Engineer: The target is MazF, a transcriptional modulator of MazE/toxin from Methanosarcinaceae: MVHKGNIVIIPFPFTDNNNTKLRPAIAVSDQMRQDVILCQVTFRKPADNCAVWFSDSDLSEGALRQGSWIRVNKIFTMDSSNILKIIGTVHIKKQKEIQDKLLKLFL

The starting nanobody, numbered sequentially, is: QVQLVESVGGLVQPGDSLRLSCAASGPNFDDYTIAWFRQVPGKEREFVSHIITARFLTYADSVEGRFTISRDSAKRTVYLQMNTLAPEDTAAYYCAAYRLSYYGGEYTLVPQSWGQGTLVTVSS

Modelled complex:
């Protein structure tokens, strides 16, 4: 069961059978039946102002091993069965920061 | 570490079907993804199929449309259904357990364990 604040690893398809790219993402919703709403996580600072920084000190569980950016404008729905693994959880204070930035996109 | 045991292969005729299983024992089966490889003596081991998630499966071009990989987590087993077998499918088939690893700023799947292999022979 995926919960808000979970950091997940998802596969991205390639044309090459041996070269599956894996990407981190963060759940910004609780799971809704089989669906979850995710935002991209990236290790490089995006050029836009639509990202929230986090590091392992912001995690209540797990580790990402590198400070990263949560891109609240790179939002998508995914079937939870396509999630490879939950690797961590951001703590409540960081979840609120993400939520606030996400809401500002619509105000 | 997870240990893998392939089912007994066999001798079959061209056009036949055969299902291989890869049974896993040991802790944390849900942490592993399972792939199949095959090897003809004197050649390099060749990728066959990998089940990464319930919805993300990959196949080598040579077997796509004929082979189907599936996973039964309750039985801790991955299957390879091989249909429309031909003499070129003759090989030792191996399953391999892959685990998520972080390396060089990237997440990748890397092999951790291999089965002993099982021979499939398709006669002419």
């Amino acid at each position: 069961m995926v919960h808000k604040g979970n950091i997940v690893i998802i596969p991205f398809p390639f044309t090459d059978n041996n070269n599956t790219k894996l990407r981190p993402a963060i759940a910004v919703s609780d799971q809704m039946r089989q669906d979850v709403i995710l935002c991209q996580v990236t290790f490089r600072k995006p050029a836009d102002n639509c990202a929230v920084w986090f590091s392992d000190s912001d995690l209540s569980e797990g580790a990402l091993r590198q400070g990263s950016w949560i891109r609240v404008n790179k939002i998508f729905t995914m079937d939870s069965s396509n999630i490879l693994k939950i690797i961590g959880t951001v703590h409540i204070k960081k979840q609120k920061e993400i939520q606030d930035k996400l809401l500002k996109l619509f105000l | 570490q997870v240990q893998l045991v392939e089912s007994v292969g066999g001798l079959v005729q061209p056009g036949d079907s055969l299902r291989l299983s890869c049974a896993a024992s040991g802790p944390n089966f849900d942490d592993y993804t399972i792939a199949w490889f095959r090897q003809v003596p004197g050649k390099e081991r060749e990728f066959v199929s990998h089940i990464i998630t319930a919805r993300f499966l990959t196949y080598a071009d040579s077997v796509e449309g004929r082979f189907t990989i599936s996973r039964d987590s309750a039985k801790r087993t991955v299957y390879l259904q091989m249909n429309t077998l031909a003499p070129e499918d003759t090989a030792a088939y191996y399953c391999a357990a892959y685990r998520l690893s972080y390396y060089g700023g990237e997440y990748t799947l890397v092999p951790q364990s291999w089965g002993q292999g099982t021979l499939v022979t398709v006669s002419s």

Analyst: Every structure and binding outcome here is predicted, and none is measured.

Engineer: With the starting design as the template, should the nanobody replacement Leu100 to Tyr be avoided?

Analyst: Yes, predicted binding drops sharply. Leu100, in CDR3, rests against the target's Ile9 and Lys85, whereas the variant cannot be placed reliably. A bulkier, polar-tipped ring may fit that strand surface poorly.

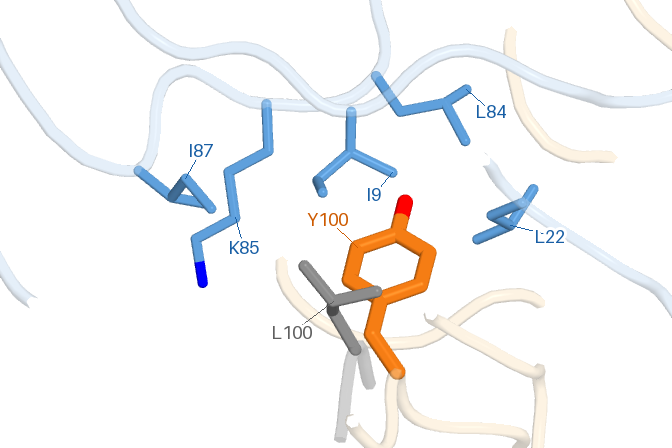
Leu100 to Tyr near target Ile9 and Lys85, with the old side chain gray, the new one orange and target residues blue. Throughout, dashed lines are the polar contacts of just the one model drawn; the text goes by what most predictions agree on, which may be fewer bonds.

Engineer: Which way does binding move with Phe56 to Gly plus Tyr59 to Ser?

Analyst: Steeply downward, in the prediction. In CDR2, Phe56 covers target Pro11, Phe12, Pro13 and Thr20, while Tyr59 only grazes Asn17. No dependable complex emerges. Glycine plausibly strips that cover and loosens the loop, but either replacement could be responsible.

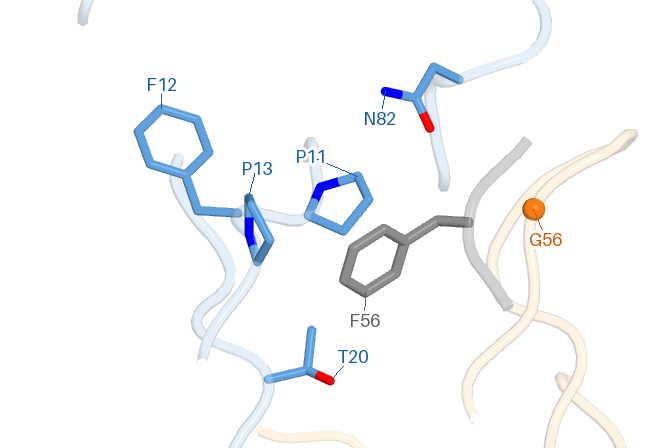
Phe56 to Gly, overlaid on the template's pose, near target Pro11, Phe12 and Pro13.

Engineer: Do Leu100 to Arg and Leu109 to Ile together help, hurt or make no difference?

Analyst: They hurt modelled binding badly, leaving the docking uncertain. Arginine would bring positive charge toward target Lys85, and isoleucine could disturb the fit of CDR3's Leu109 against target Leu22. Their effects cannot be separated.

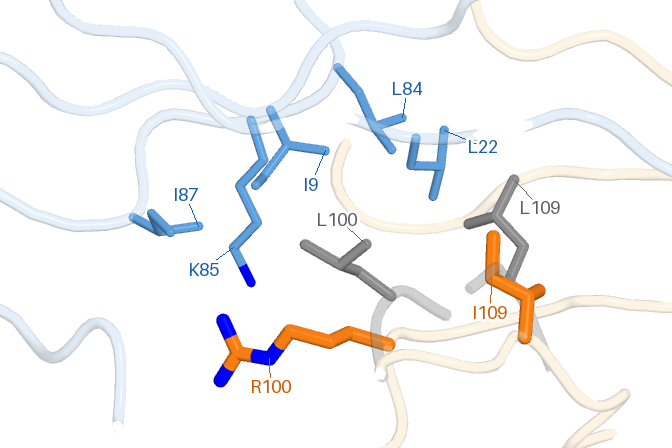
Leu100 to Arg and Leu109 to Ile, overlaid on the template's pose, near target Ile9, Leu22 and Lys85.

Engineer: Would Ala54 to Trp be preferred over the template?

Analyst: No, the template is predicted to bind better. This CDR2 position goes from brushing target Ser81 to pressing against it, and the nanobody's Phe56 gains a backbone hydrogen bond to Asn82. Those added contacts don't explain the decline.

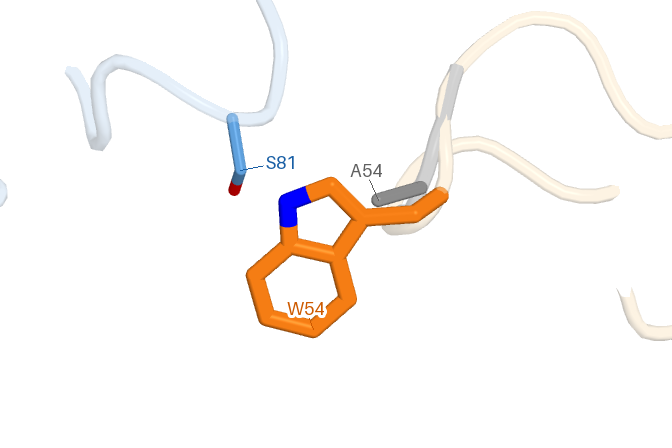
Ala54 to Trp beside target Ser81.

Engineer: What is the impact of Phe56 to Tyr?

Analyst: Computed binding strength is essentially unaffected, so the template stays. Tyrosine keeps target Pro11, Pro13 and Thr20 but loses Phe12, and the nanobody's Tyr107 loses Leu22. The extra hydroxyl seems tolerated.

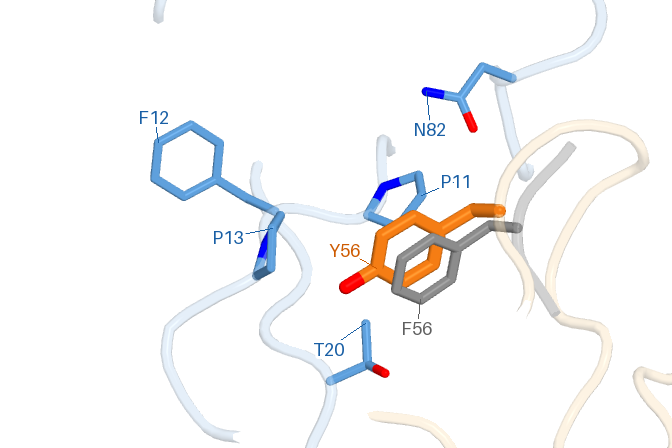
Phe56 to Tyr near target Pro11, Phe12, Pro13 and Thr20.

Engineer: Should Tyr107 to Arg be avoided?

Analyst: Yes, expected binding falls steeply, and no trustworthy pose remains. Tyr107, in CDR3, lies against target Ile9, Leu22, Leu64 and Ile87. That greasy patch probably suits a ring better than a flexible, charged side chain.

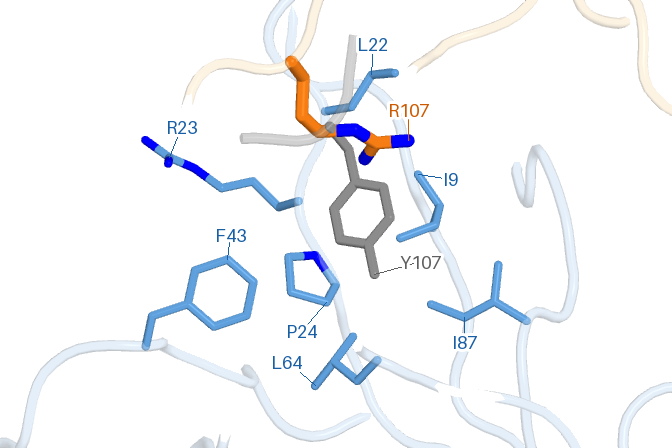
Tyr107 to Arg, overlaid on the template's pose, near target Ile9, Leu22, Leu64 and Ile87.

Engineer: In which direction does Thr108 to Lys take binding?

Analyst: Upward: predicted binding improves, and this variant becomes the template. Both side chains at this CDR3 position only skim target Leu22, and neighboring Tyr107 loses its Leu22 contact. The contacts leave the gain unexplained.

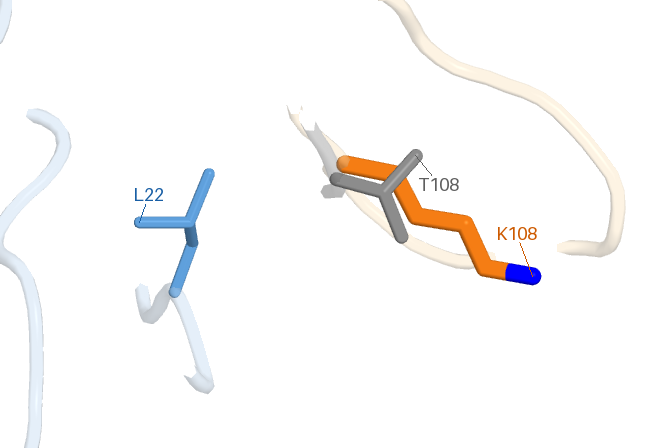
Thr108 to Lys beside target Leu22.

Engineer: How do you rate Leu100 to Ala with Tyr102 to Arg?

Analyst: The pair severely hurts modelled binding. Tyr102, in CDR3, leans on target Arg65 and hydrogen-bonds to Gln66, but the variant has no convincing placement. Arginine could repel Arg65, alanine could leave a gap by Ile9, or both.

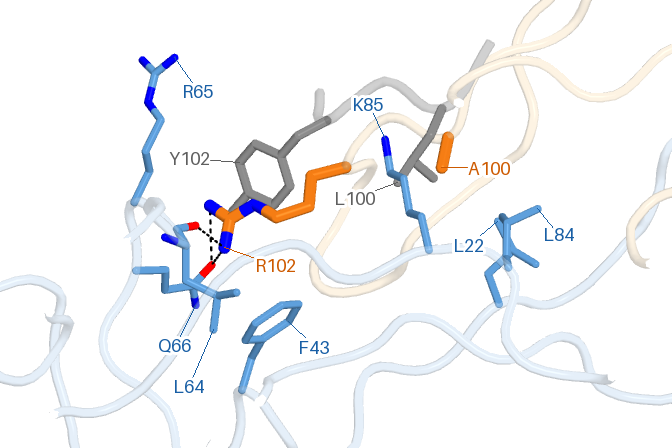
Leu100 to Ala and Tyr102 to Arg near target Arg65, Gln66 and Lys85.

Engineer: Is Tyr59 to Asp plus Leu109 to Arg preferable to the template?

Analyst: No, the template is expected to bind far better. Tyr59 has no consistent contact here, while Leu109 meets target Leu22 and Leu84. The variant's pose is unresolved. Charge against those leucines is a plausible cause, though Asp59 may contribute.

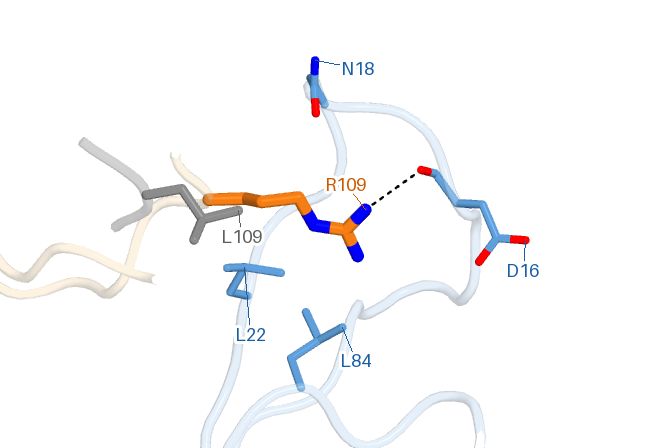
Leu109 to Arg near target Leu22 and Leu84.

Engineer: How do Thr53 to Gln and Gly105 to Ser affect binding strength?

Analyst: It decreases greatly in the prediction, with no reliable docking. Thr53, in CDR2, nestles against target Pro11, Asn82 and Leu84 and hydrogen-bonds to Asn82. Gly105, in CDR3, lightly touches Phe43. Glutamine may be too long, but serine could also disturb its loop.

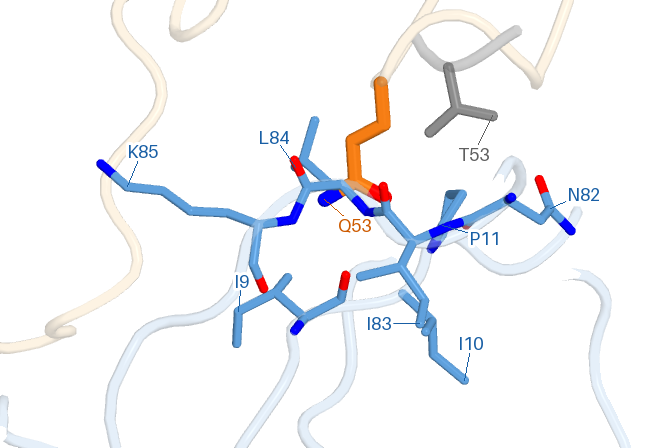
Thr53 to Gln, overlaid on the template's pose, near target Pro11, Asn82 and Leu84.

Engineer: Should Thr53 to Gln with Thr58 to Val be avoided?

Analyst: Yes, computed binding drops heavily, and the pose is again uncertain. Thr58, in CDR2, only grazes target Thr20. Suspicion falls on the shared glutamine, which may spoil threonine's compact fit, although no variant isolates it.

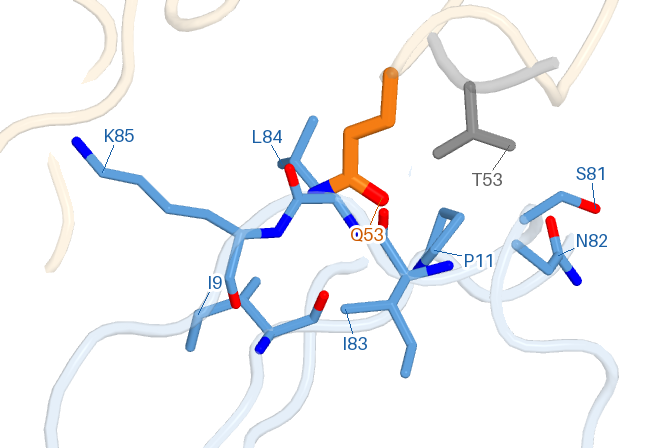
Thr53 to Gln, overlaid on the template's pose, near target Pro11, Ser81, Asn82 and Leu84.

Engineer: Which way does binding go with Tyr102 to Glu?

Analyst: There is no real predicted change, so the template stays. Glutamate trades the ring's contact with target Arg65 and the hydrogen bond to Gln66 for a salt bridge to Arg65. Charge pairing apparently offsets the loss.

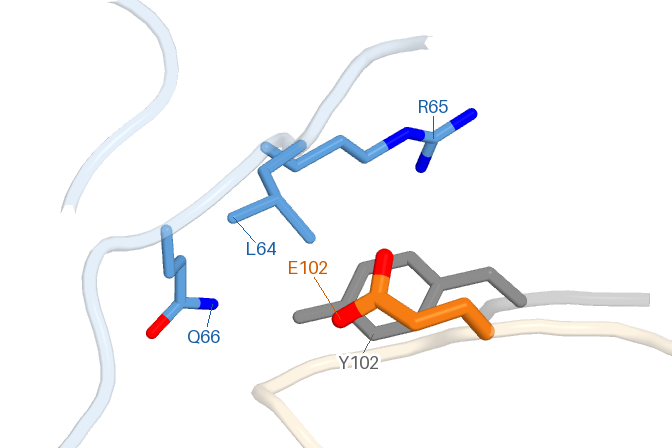
Tyr102 to Glu near target Arg65 and Gln66.

Engineer: Do Tyr59 to Asp and Tyr107 to Ser together help, hurt or leave things level?

Analyst: They hurt predicted binding greatly, and no credible complex forms. In this template, Tyr107 reaches target Ile9, Phe43 and Ile87, which little serine probably cannot cover. Tyr59 has no stable contact, but its replacement may still matter.

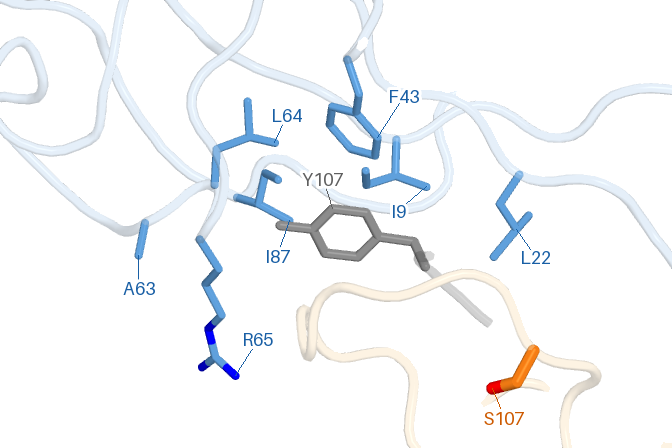
Tyr107 to Ser, overlaid on the template's pose, near target Ile9, Phe43 and Ile87.

Engineer: Would Phe56 to Thr with Tyr98 to Lys be preferred over the template?

Analyst: Yes, it is predicted to bind better and becomes the template, keeping Lys108. Thr56 retains target Pro11, gives up Pro13 and Thr20, and adds a hydrogen bond to Asn82. Position 98, in CDR3, has no lasting contact before or after. The new bond may help, but the credit belongs to the pair.

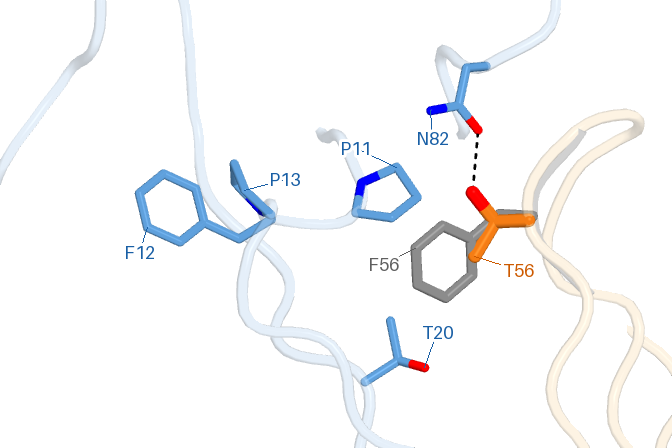
Phe56 to Thr near target Pro11, Pro13, Thr20 and Asn82.

Engineer: What does Arg99 to Leu do to binding strength?

Analyst: Modelled strength is about unchanged, and Arg99 stays. This CDR3 residue starts out near the like-charged target Lys85, but in the current template neither it nor leucine steadily contacts the target, which may explain the indifference.

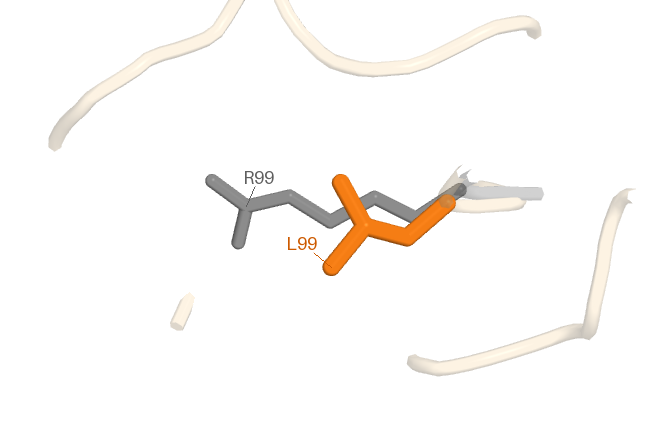
Arg99 to Leu, with no target residue close enough to draw.

Engineer: Should Tyr107 to Glu be avoided?

Analyst: Yes, predicted binding drops. Tyr107 now touches target Ile9, Pro24, Phe43, Leu64 and Ile87, and hydrogen-bonds to the Leu64 backbone. Glutamate reaches only Ile9 and Leu22, and the nanobody's Tyr102 loses Phe43. Charge again seems a poor substitute for the ring.

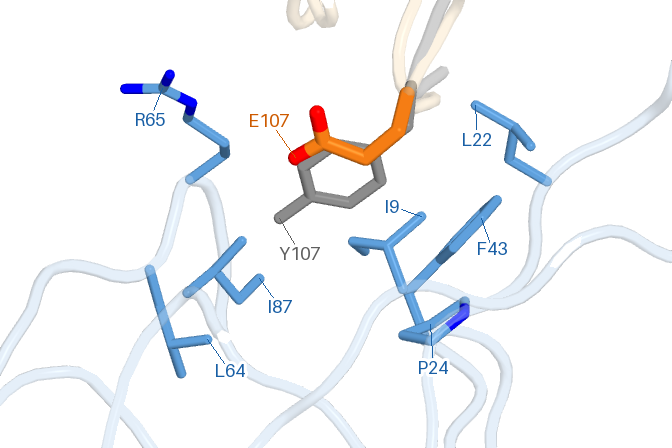
Tyr107 to Glu near target Ile9, Leu22, Phe43, Leu64 and Ile87.

Engineer: Which design comes out best?

Analyst: The one carrying Phe56 to Thr, Tyr98 to Lys and Thr108 to Lys. It is predicted to bind better than the start, with moderate confidence in its interface: QVQLVESVGGLVQPGDSLRLSCAASGPNFDDYTIAWFRQVPGKEREFVSHIITARTLTYADSVEGRFTISRDSAKRTVYLQMNTLAPEDTAAYYCAAKRLSYYGGEYKLVPQSWGQGTLVTVSS

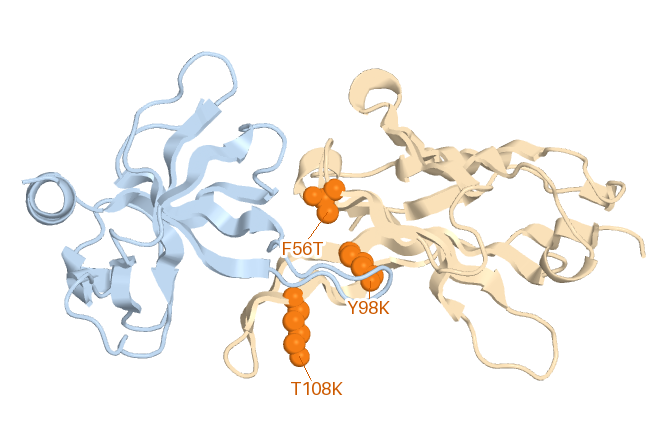
The final complex, with the target pale blue, the nanobody pale orange and the side chains that differ from the start as orange spheres.

Engineer: What does this target want from a binder?

Analyst: The predictions favor hydrophobic cover from CDR3: Tyr107 over the target patch around Ile9, Leu64 and Ile87, Leu100 against Ile9 and Lys85, and Leu109 against Leu22 and Leu84. Beside target Arg65, position 102 accepts tyrosine or glutamate.

In CDR2, they favor compact hydrogen-bonding residues, with Thr53 and Thr56 engaging target Pro11 and Asn82, though position 56 also accepts a ring. Lysine is favored at 108 and, together with Thr56, at 98, without clear contacts. Never varied are Arg55, salt-bridged to target Asp79, Ile52 against Thr20, and framework Phe47 against Asn17 and Asn18.

The predictions argue against charge at 107, tyrosine at 100 and tryptophan at 54. From paired replacements only, they also caution against Gln53, Gly56, Asp59, Ala100, Ser107 and arginine at 100, 102 or 109.